# Nanobody design against a Brevundimonas head-tail adaptor protein

The target is the head-tail adaptor protein from Brevundimonas.

Target sequence: MMSFAGRVARMQDAVFQTLGEDADWAGFPDPVRVRYREFDAVEGFGGSQVLVADRVIMVRRSEIQSPVDGDLVVLVASGRRFRVTGDPKIDRKGRWVCVVAEE

Starting nanobody, numbered sequentially along the chain: EVQLQESGGGLVQAGGSLRLSCAASGSIENIISNGWYRQAPGKQREVVAVIGPDGRINYVDSVKGRFTISRDNAKNTVYLQMNSLKPEDTAVYYCNVKFGRGGLRNEWGKGTLVTVSS

Backbone model:
Amino acid sequence: MMSFAGRVARMQDAVFQTLGEDADWAGFPDPVRVRYREFDAVEGFGGSQVLVADRVIMVRRSEIQSPVDGDLVVLVASGRRFRVTGDPKIDRKGRWVCVVAEE
Amino acid sequence: EVQLQESGGGLVQAGGSLRLSCAASGSIENIISNGWYRQAPGKQREVVAVIGPDGRINYVDSVKGRFTISRDNAKNTVYLQMNSLKPEDTAVYYCNVKFGRGGLRNEWGKGTLVTVSS
């Protein structure tokens, strides 16, 4: 019988596979699945946090165990390059939420 | 055009050490990663070590503590220091670079043979 945590992990695997995109995370040999999101300066209710003019890259803990400030992440399809800024945070779904700056 | 040249391979007894070098000709812009890979006879090519431009490093478990990847930016050269060599490390070793912007490129060297005798 699969645990609640196991069911959440399997759902996130499907989300990243379907809705994510490949990225080269510098120092890792294989591309990882990430979700790239941009947030506007004004945001209404609907989220647990308000992110003003932020860009984030989300990655599952199973693929990148400890993302750190300064990590280079390159989206494979577009070639866009991002640096992780500050301390990444793990959310309640087991995803790293990394604020990034485009280079 | 970018070309990679490995050197430092050879025959060594088990327990010995070798240092591989990978020199790049030409200018490499927008580096994402440098890597060392190996292919033993009858096996698929496998990652050994990968290093990012800021020094982020990953090793395959079988070489952790024995091998060290490093990069000399001034010489445009990547090294693999291999200590405590085992017969299982016998393989052709290839260096690799991922780089570029918009059109990502993945370039490989021709390989250098490492033979570890028991």

All structures and binding effects here are computed rather than measured, and may be mistaken.

## CDR2 and CDR3 near target Ala26 and Arg81

When introduced together, p.Gly52Ala and p.Asp54Ser in the binder's CDR2 improve predicted binding. Gly52 only grazes target Ala26 and Gly27, whereas the new methyl group rests against Ala26. Ser54 gives up a salt bridge to target Arg83 and finds no lasting partner. The added nonpolar contact may outweigh the lost charge pair, although neither edit is tested alone. Both are carried forward, and this variant becomes the working design.

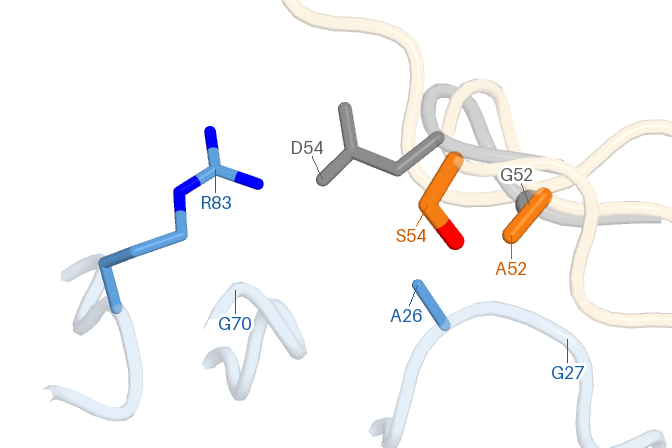
The p.Gly52Ala and p.Asp54Ser edits near target Ala26, Gly27, Gly70 and Arg83, with old side chains gray, new ones orange and target residues blue. The close-ups each come from a single predicted structure, whose polar contacts are dashed; some don't hold up in repeat predictions, and the text doesn't count them.

With p.Gly100Val introduced into CDR3, predicted affinity falls sharply. The backbone of Gly100 hydrogen-bonds to target Arg81, and the valine variant yields no reliable model of the complex. Glycine permits close approach and unusual backbone angles, either of which a branched side chain could hinder.

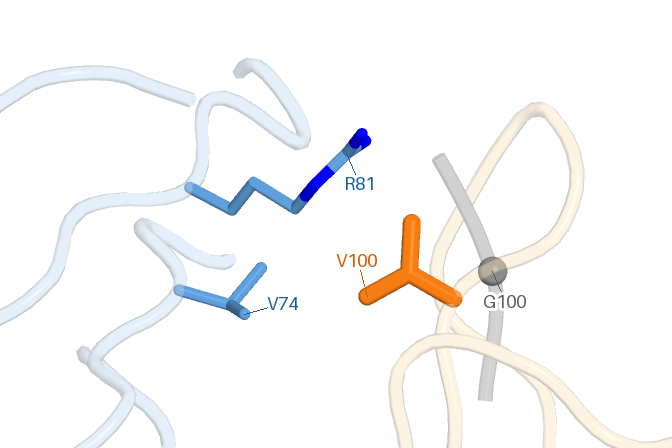
The p.Gly100Val edit beside target Val74 and Arg81.

The computed outcome of combining p.Gly100Val with p.Arg101Ser is a large loss. Binder Arg101 lies against the like-charged target Arg81 and hydrogen-bonds to the backbone of target Glu103. Removing that possible repulsion does not compensate for valine at position 100, and the binder again cannot be placed with confidence.

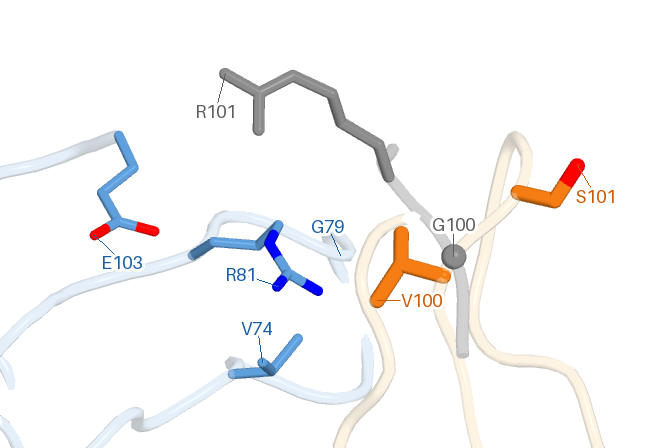
The p.Gly100Val and p.Arg101Ser edits, laid onto the working design's pose, with target Val74, Gly79, Arg81 and Glu103.

## Around target Leu72, Val74 and Arg81

In CDR2, p.Pro53Val has essentially no effect on predicted binding. Pro53 has no persistent partner, and valine only brushes target Leu72 and Arg83. Binder Ile32 gains contact with target Leu72, while binder Asn30 stops resting against target Arg81 and binder Ser33 loses its hydrogen bond to target Gly27. These shifts may offset one another, and the working design keeps proline.

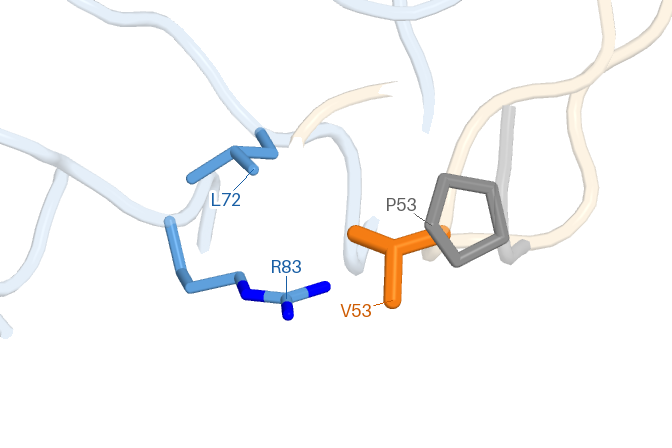
The p.Pro53Val edit near target Leu72 and Arg83.

With p.Arg101Ser alone, modelled affinity holds steady. Serine sits lightly against target Gly79 and Arg81, shedding the arginine's close contact and hydrogen bond along with its unfavorable charge. The edit is not adopted, but its neutrality points to valine as the source of the loss in the earlier pair.

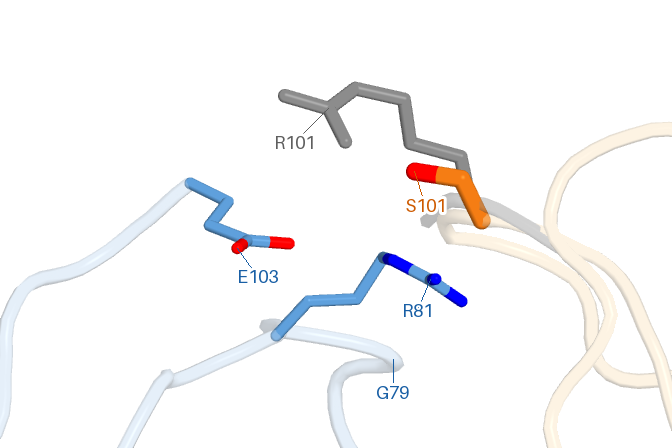
The p.Arg101Ser edit with target Gly79, Arg81 and Glu103.

The predicted outcome of p.Ile32Val in CDR1 together with p.Gly100Val is a loss, though a milder one than with p.Gly100Val alone. Val32 retains the isoleucine's contacts with target Ala26 and Val74 and adds Leu72. Val100 now fits against target Val74, Gly79 and Arg81, but without the glycine's backbone hydrogen bond. Binder Leu104 meets target Asp24, while binder Arg101 leaves target Arg81 and binder Ser33 loses its bond to target Gly27. The shorter residue at 32 may make room for Val100, since both touch target Val74, yet the pair is not kept.

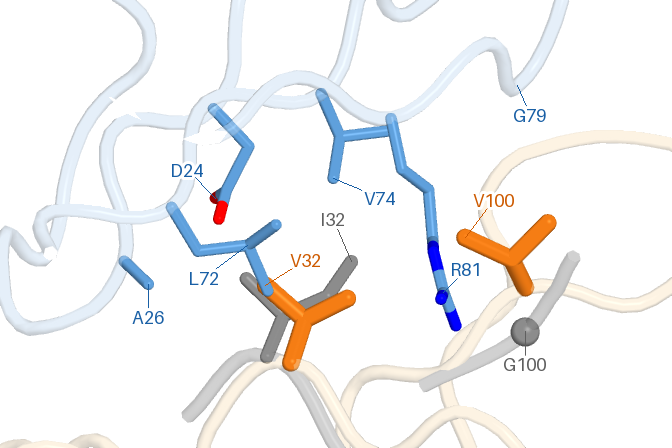
The p.Ile32Val and p.Gly100Val edits among target Asp24, Ala26, Leu72, Val74, Gly79 and Arg81.

When p.Glu29Ser accompanies p.Gly100Val, predicted binding is severely impaired. Binder Glu29, in CDR1, has no stable contact with the target, so replacing it probably does little to relieve the strain at position 100. No dependable bound arrangement emerges.

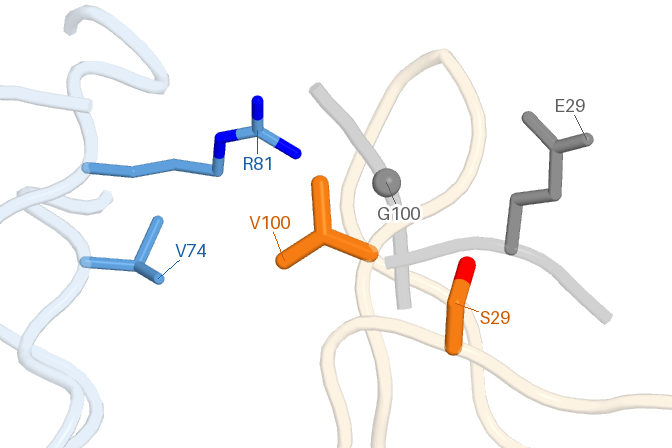
The p.Glu29Ser and p.Gly100Val edits, shown with target Val74 and Arg81.

With p.Gly100Tyr introduced, computed affinity drops steeply, and the binder's position on the target becomes uncertain. An aromatic ring serves no better than valine where the glycine backbone meets target Arg81, which suggests a site with little space for a side chain. Gly100 stays.

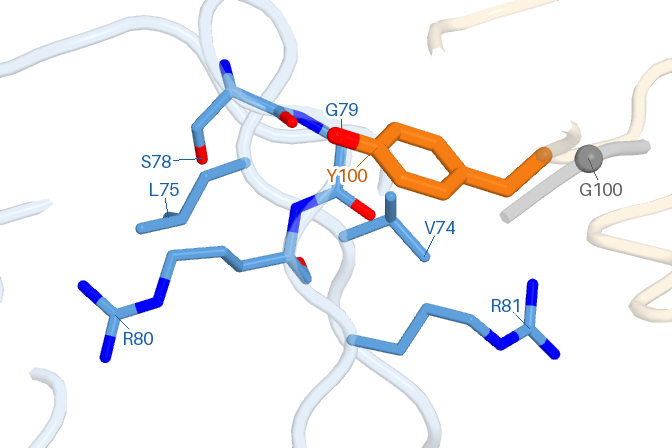
The p.Gly100Tyr edit, laid onto the working design's pose, with target Val74, Leu75 and Ser78 through Arg81.

The outcome of p.Asn34Met in CDR1 is no appreciable change in predicted engagement. Neither side chain holds a contact with the target. Binder Tyr37 gains a hydrogen bond to the backbone of target Pro29, without evident benefit, and the edit is set aside.

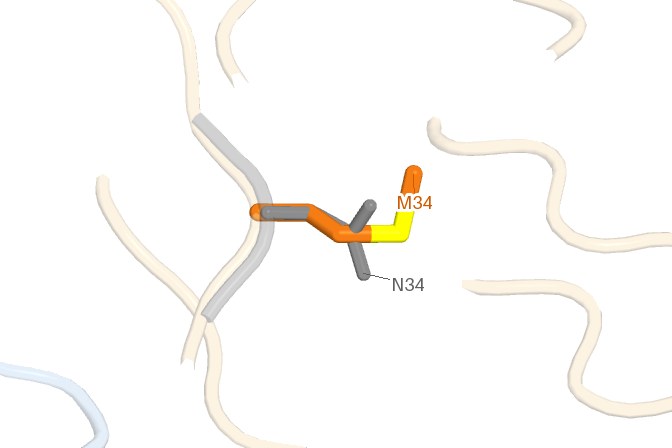
The p.Asn34Met edit, with no target residue close enough to be drawn.

## The target's Ala26–Pro29 loop and Gly79

Introduced together, p.Arg56Phe in CDR2 and p.Leu104Tyr in CDR3 greatly weaken predicted binding, leaving no trustworthy complex. Arg56 lies along target Phe28, hydrogen-bonds to the backbone of target Ser66 and forms a salt bridge with target Asp71. Phenylalanine can supply neither polar interaction. Tyrosine may also be too bulky where Leu104 meets target Val74, so the loss cannot be assigned to either edit.

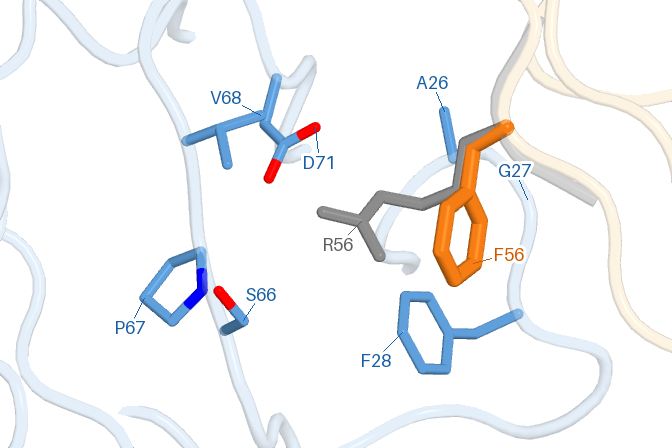
The p.Arg56Phe edit, laid onto the working design's pose, with target Ala26 through Phe28, Ser66 through Val68, and Asp71.

With p.Val50Ser and p.Arg56Thr introduced into CDR2, modelled affinity falls heavily and the binder finds no well-defined placement. Val50 covers target Gly27 and Pro29, a surface that a small polar serine should suit less well. Threonine is uncharged and probably too short to reach the arginine's partners, target Ser66 and Asp71. Either edit, or both, could be responsible.

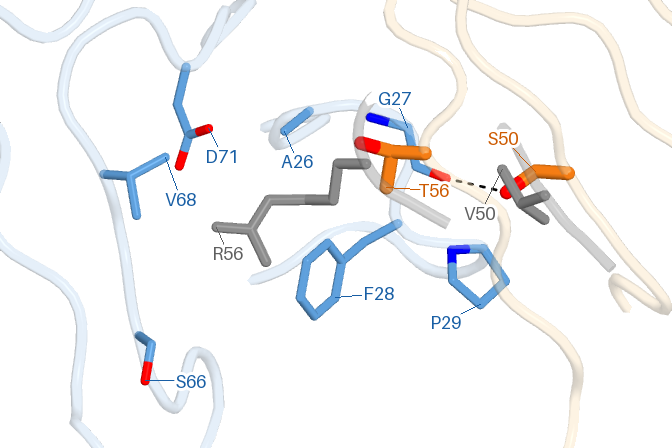
The p.Val50Ser and p.Arg56Thr edits with target Ala26 through Pro29, Ser66, Val68 and Asp71.

The computed outcome of p.Gly102Arg in CDR3 is little or no change. Gly102 skims target Ser78 and Gly79, and arginine forms no lasting contact, presumably because it points toward solvent. The working design retains glycine.

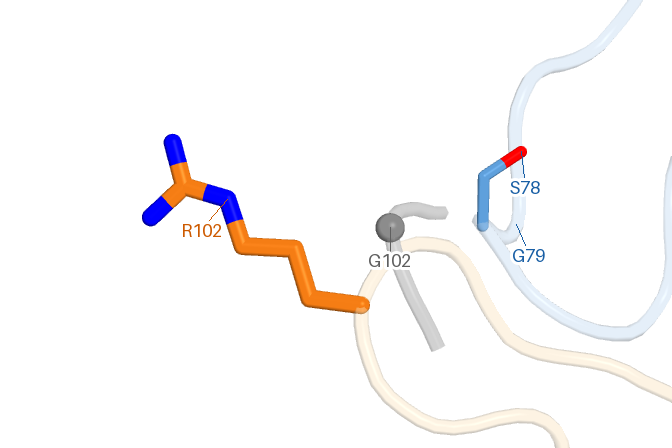
The p.Gly102Arg edit near target Ser78 and Gly79.

When introduced into this binder, p.Ala52Ile strongly impairs predicted binding. The methyl group of Ala52 already reaches target Ala26, and with isoleucine no convincing complex forms. The likely reason is crowding, as a gap that accommodates glycine or alanine need not accept a larger, branched residue.

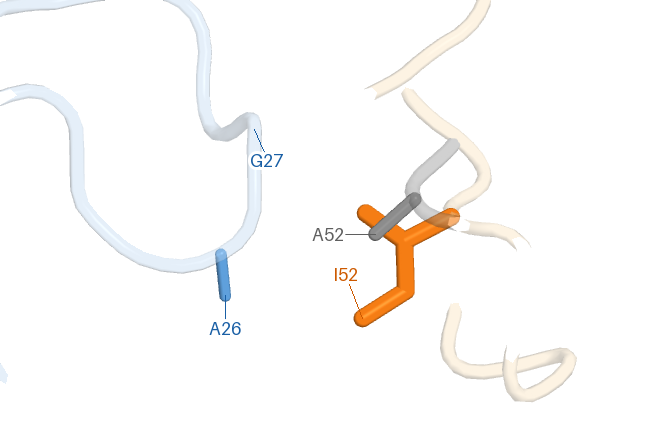
The p.Ala52Ile edit beside target Ala26 and Gly27.

## The CDR3 loop and the contacts around it

With p.Gly103Ile introduced into CDR3, predicted affinity rises substantially. Binder Gly103 has only a faint contact with target Gly79, and isoleucine has no steady partner, so its own contacts do not explain the gain. In the resulting model, however, binder Gly102 forms a backbone-to-backbone hydrogen bond with target Gly79, and binder Leu104 lies across target Val74, Val76 and Gly79. Replacing a flexible glycine may hold the loop in a shape that favors these interactions. This variant becomes the working design.

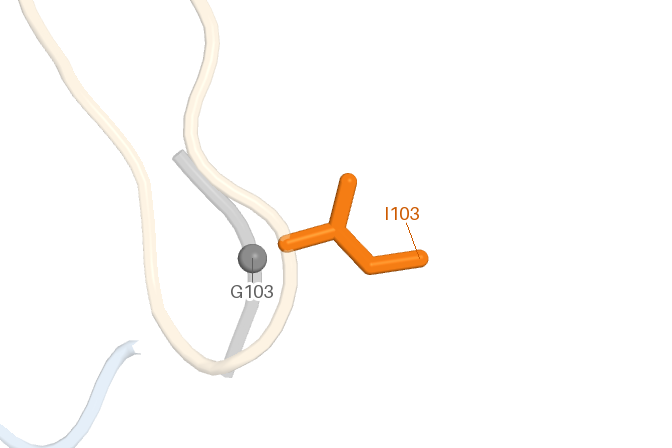
The p.Gly103Ile edit, with no target residue near enough to be drawn.

The predicted outcome of p.Val50Tyr is a large loss, with no credible placement of the binder. Valine fits against target Gly27 and Pro29, where a tyrosine ring probably takes up too much room. Together with the earlier serine-containing variant, this is consistent with a preference for a compact nonpolar residue.

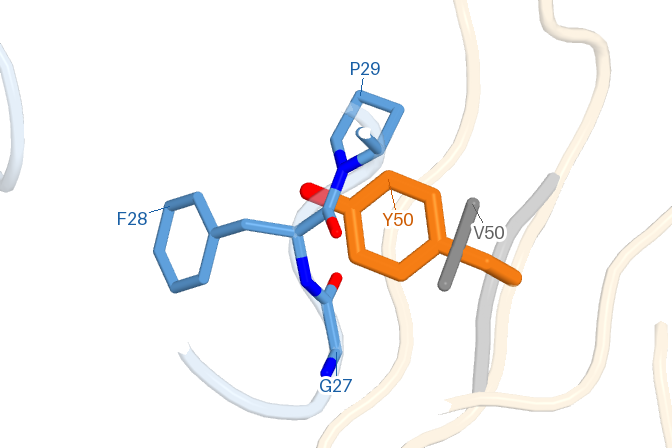
The p.Val50Tyr edit, laid onto the working design's pose, with target Gly27, Phe28 and Pro29.

In combination, p.Ile31Pro in CDR1 and p.Leu104Asp in CDR3 markedly impair modelled binding. Ile31 only grazes target Leu72 and Arg81, while Pro31 makes a backbone hydrogen bond to that arginine. Asp104 abandons the leucine's contacts with target Val74, Val76 and Gly79 and brings a negative charge close to target Asp24. Binder Arg56 settles against target Asp71, but binder Lys98, Arg101 and Gly102 lose their hydrogen bonds to target Pro29, Glu103 and Gly79, respectively. Charge repulsion and lost hydrophobic contact make aspartate the likelier cause, though it is not tested alone.

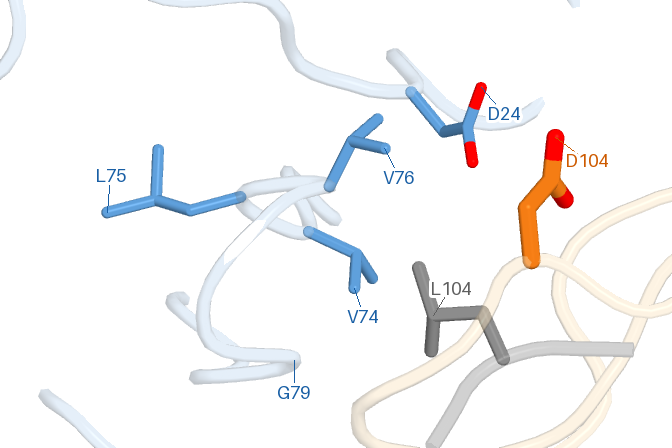
The p.Leu104Asp edit with target Asp24, Val74, Leu75, Val76 and Gly79.

With p.Asn58Asp introduced into CDR2, computed affinity falls sharply. Both residues lie against target Phe28, but only asparagine hydrogen-bonds to the backbone of target Gly27. Its amide can donate a hydrogen to a carbonyl, which a carboxylate cannot. Binder Ile32 also loses target Ala26, binder Val50 loses target Gly27, and binder Ser33 trades its hydrogen bond to that glycine for simple contact. Although binder Arg56 gains contact with target Asp71, the hold on this loop appears to loosen.

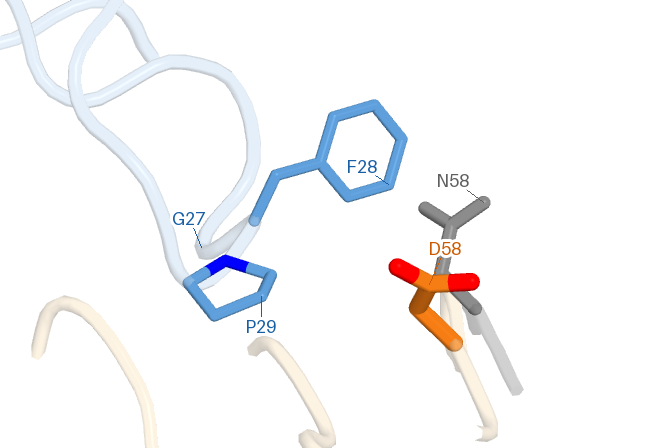
The p.Asn58Asp edit against target Gly27, Phe28 and Pro29.

The outcome of pairing p.Asn34Met with p.Arg101Ser is no real change in predicted engagement. Met34 again has no target partner, Ser101 exchanges the arginine's contacts for a light touch on target Gly79 and Arg81, and binder Ile32 gains target Leu72. The edits are as neutral together as they are separately in the earlier background, and neither is adopted.

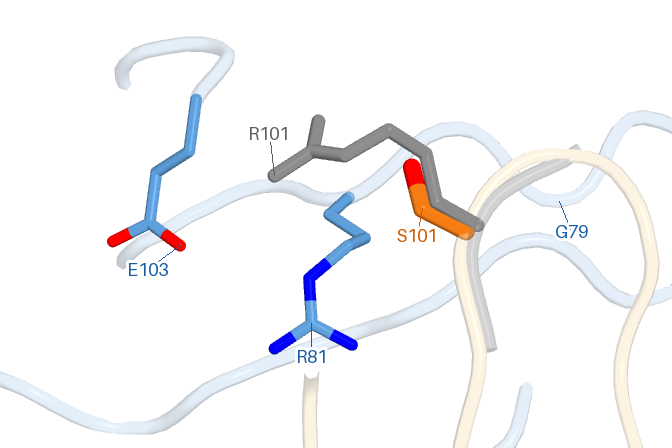
The p.Arg101Ser edit shown with target Gly79, Arg81 and Glu103.

When introduced into this binder, p.Ile32Thr greatly reduces predicted binding. Isoleucine spans target Ala26 and Val74, whereas threonine contacts Leu72 instead. Binder Leu104 gains contact with target Asp24, but binder Asn30 releases target Arg81 and binder Ser33 loses its bond to target Gly27. Valine, in the earlier paired variant, preserves both isoleucine contacts, so the hydroxyl group probably matters more than the shorter length.

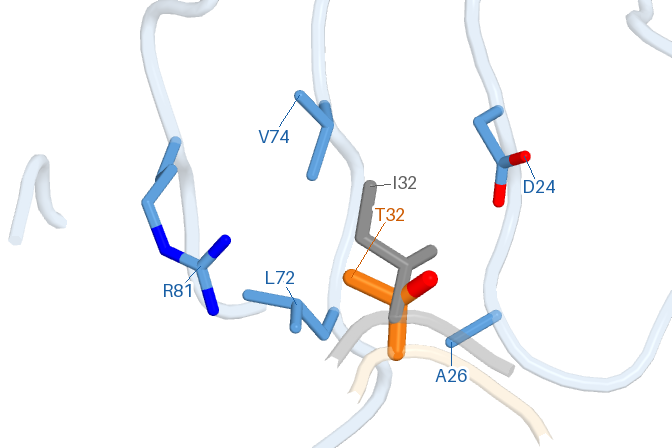
The p.Ile32Thr edit among target Asp24, Ala26, Leu72, Val74 and Arg81.

## What the target asks of a binder

The best design overall carries p.Gly52Ala, p.Asp54Ser and p.Gly103Ile. It has a confidently modelled interface and is predicted to bind far better than the starting nanobody.

Final sequence: EVQLQESGGGLVQAGGSLRLSCAASGSIENIISNGWYRQAPGKQREVVAVIAPSGRINYVDSVKGRFTISRDNAKNTVYLQMNSLKPEDTAVYYCNVKFGRGILRNEWGKGTLVTVSS

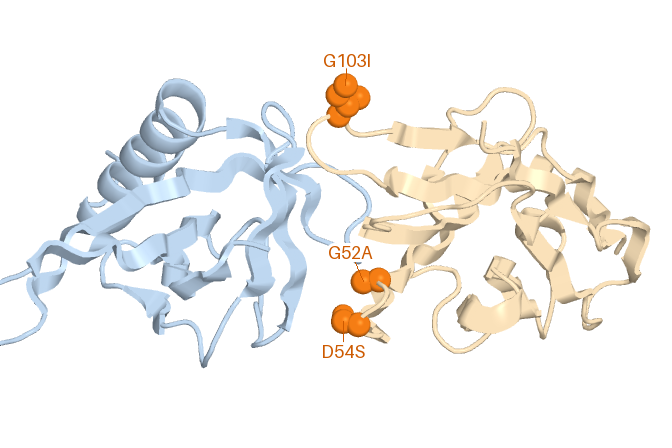
The final complex, with the target pale blue, the binder pale orange and side chains that differ from the start as orange spheres.

The predictions favor a close fit around the target's Ala26–Pro29 loop. On the binder, this means compact nonpolar residues at Val47, Val50 and Ala52, with hydrogen bonds from Ser33 and Asn58 to the backbone of target Gly27. Binder Arg56 and Lys98 supply positive charges for target Asp71 and Asp24, although neither is altered in isolation. Aliphatic side chains at binder Ile32 and Leu104 cover the hydrophobic surface around target Val74.

In CDR3, the models favor glycine at position 100, whose backbone joins that of binder Asn30 in bonding to target Arg81, and isoleucine at 103, probably for loop shape. Binder positions 34, 53, 101 and 102 tolerate the substitutions tried, and the salt bridge from position 54 appears dispensable. The predictions argue against bulk at binder positions 50, 52 and 100, a polar residue at 32, and an acidic residue at 58 or, less certainly, 104.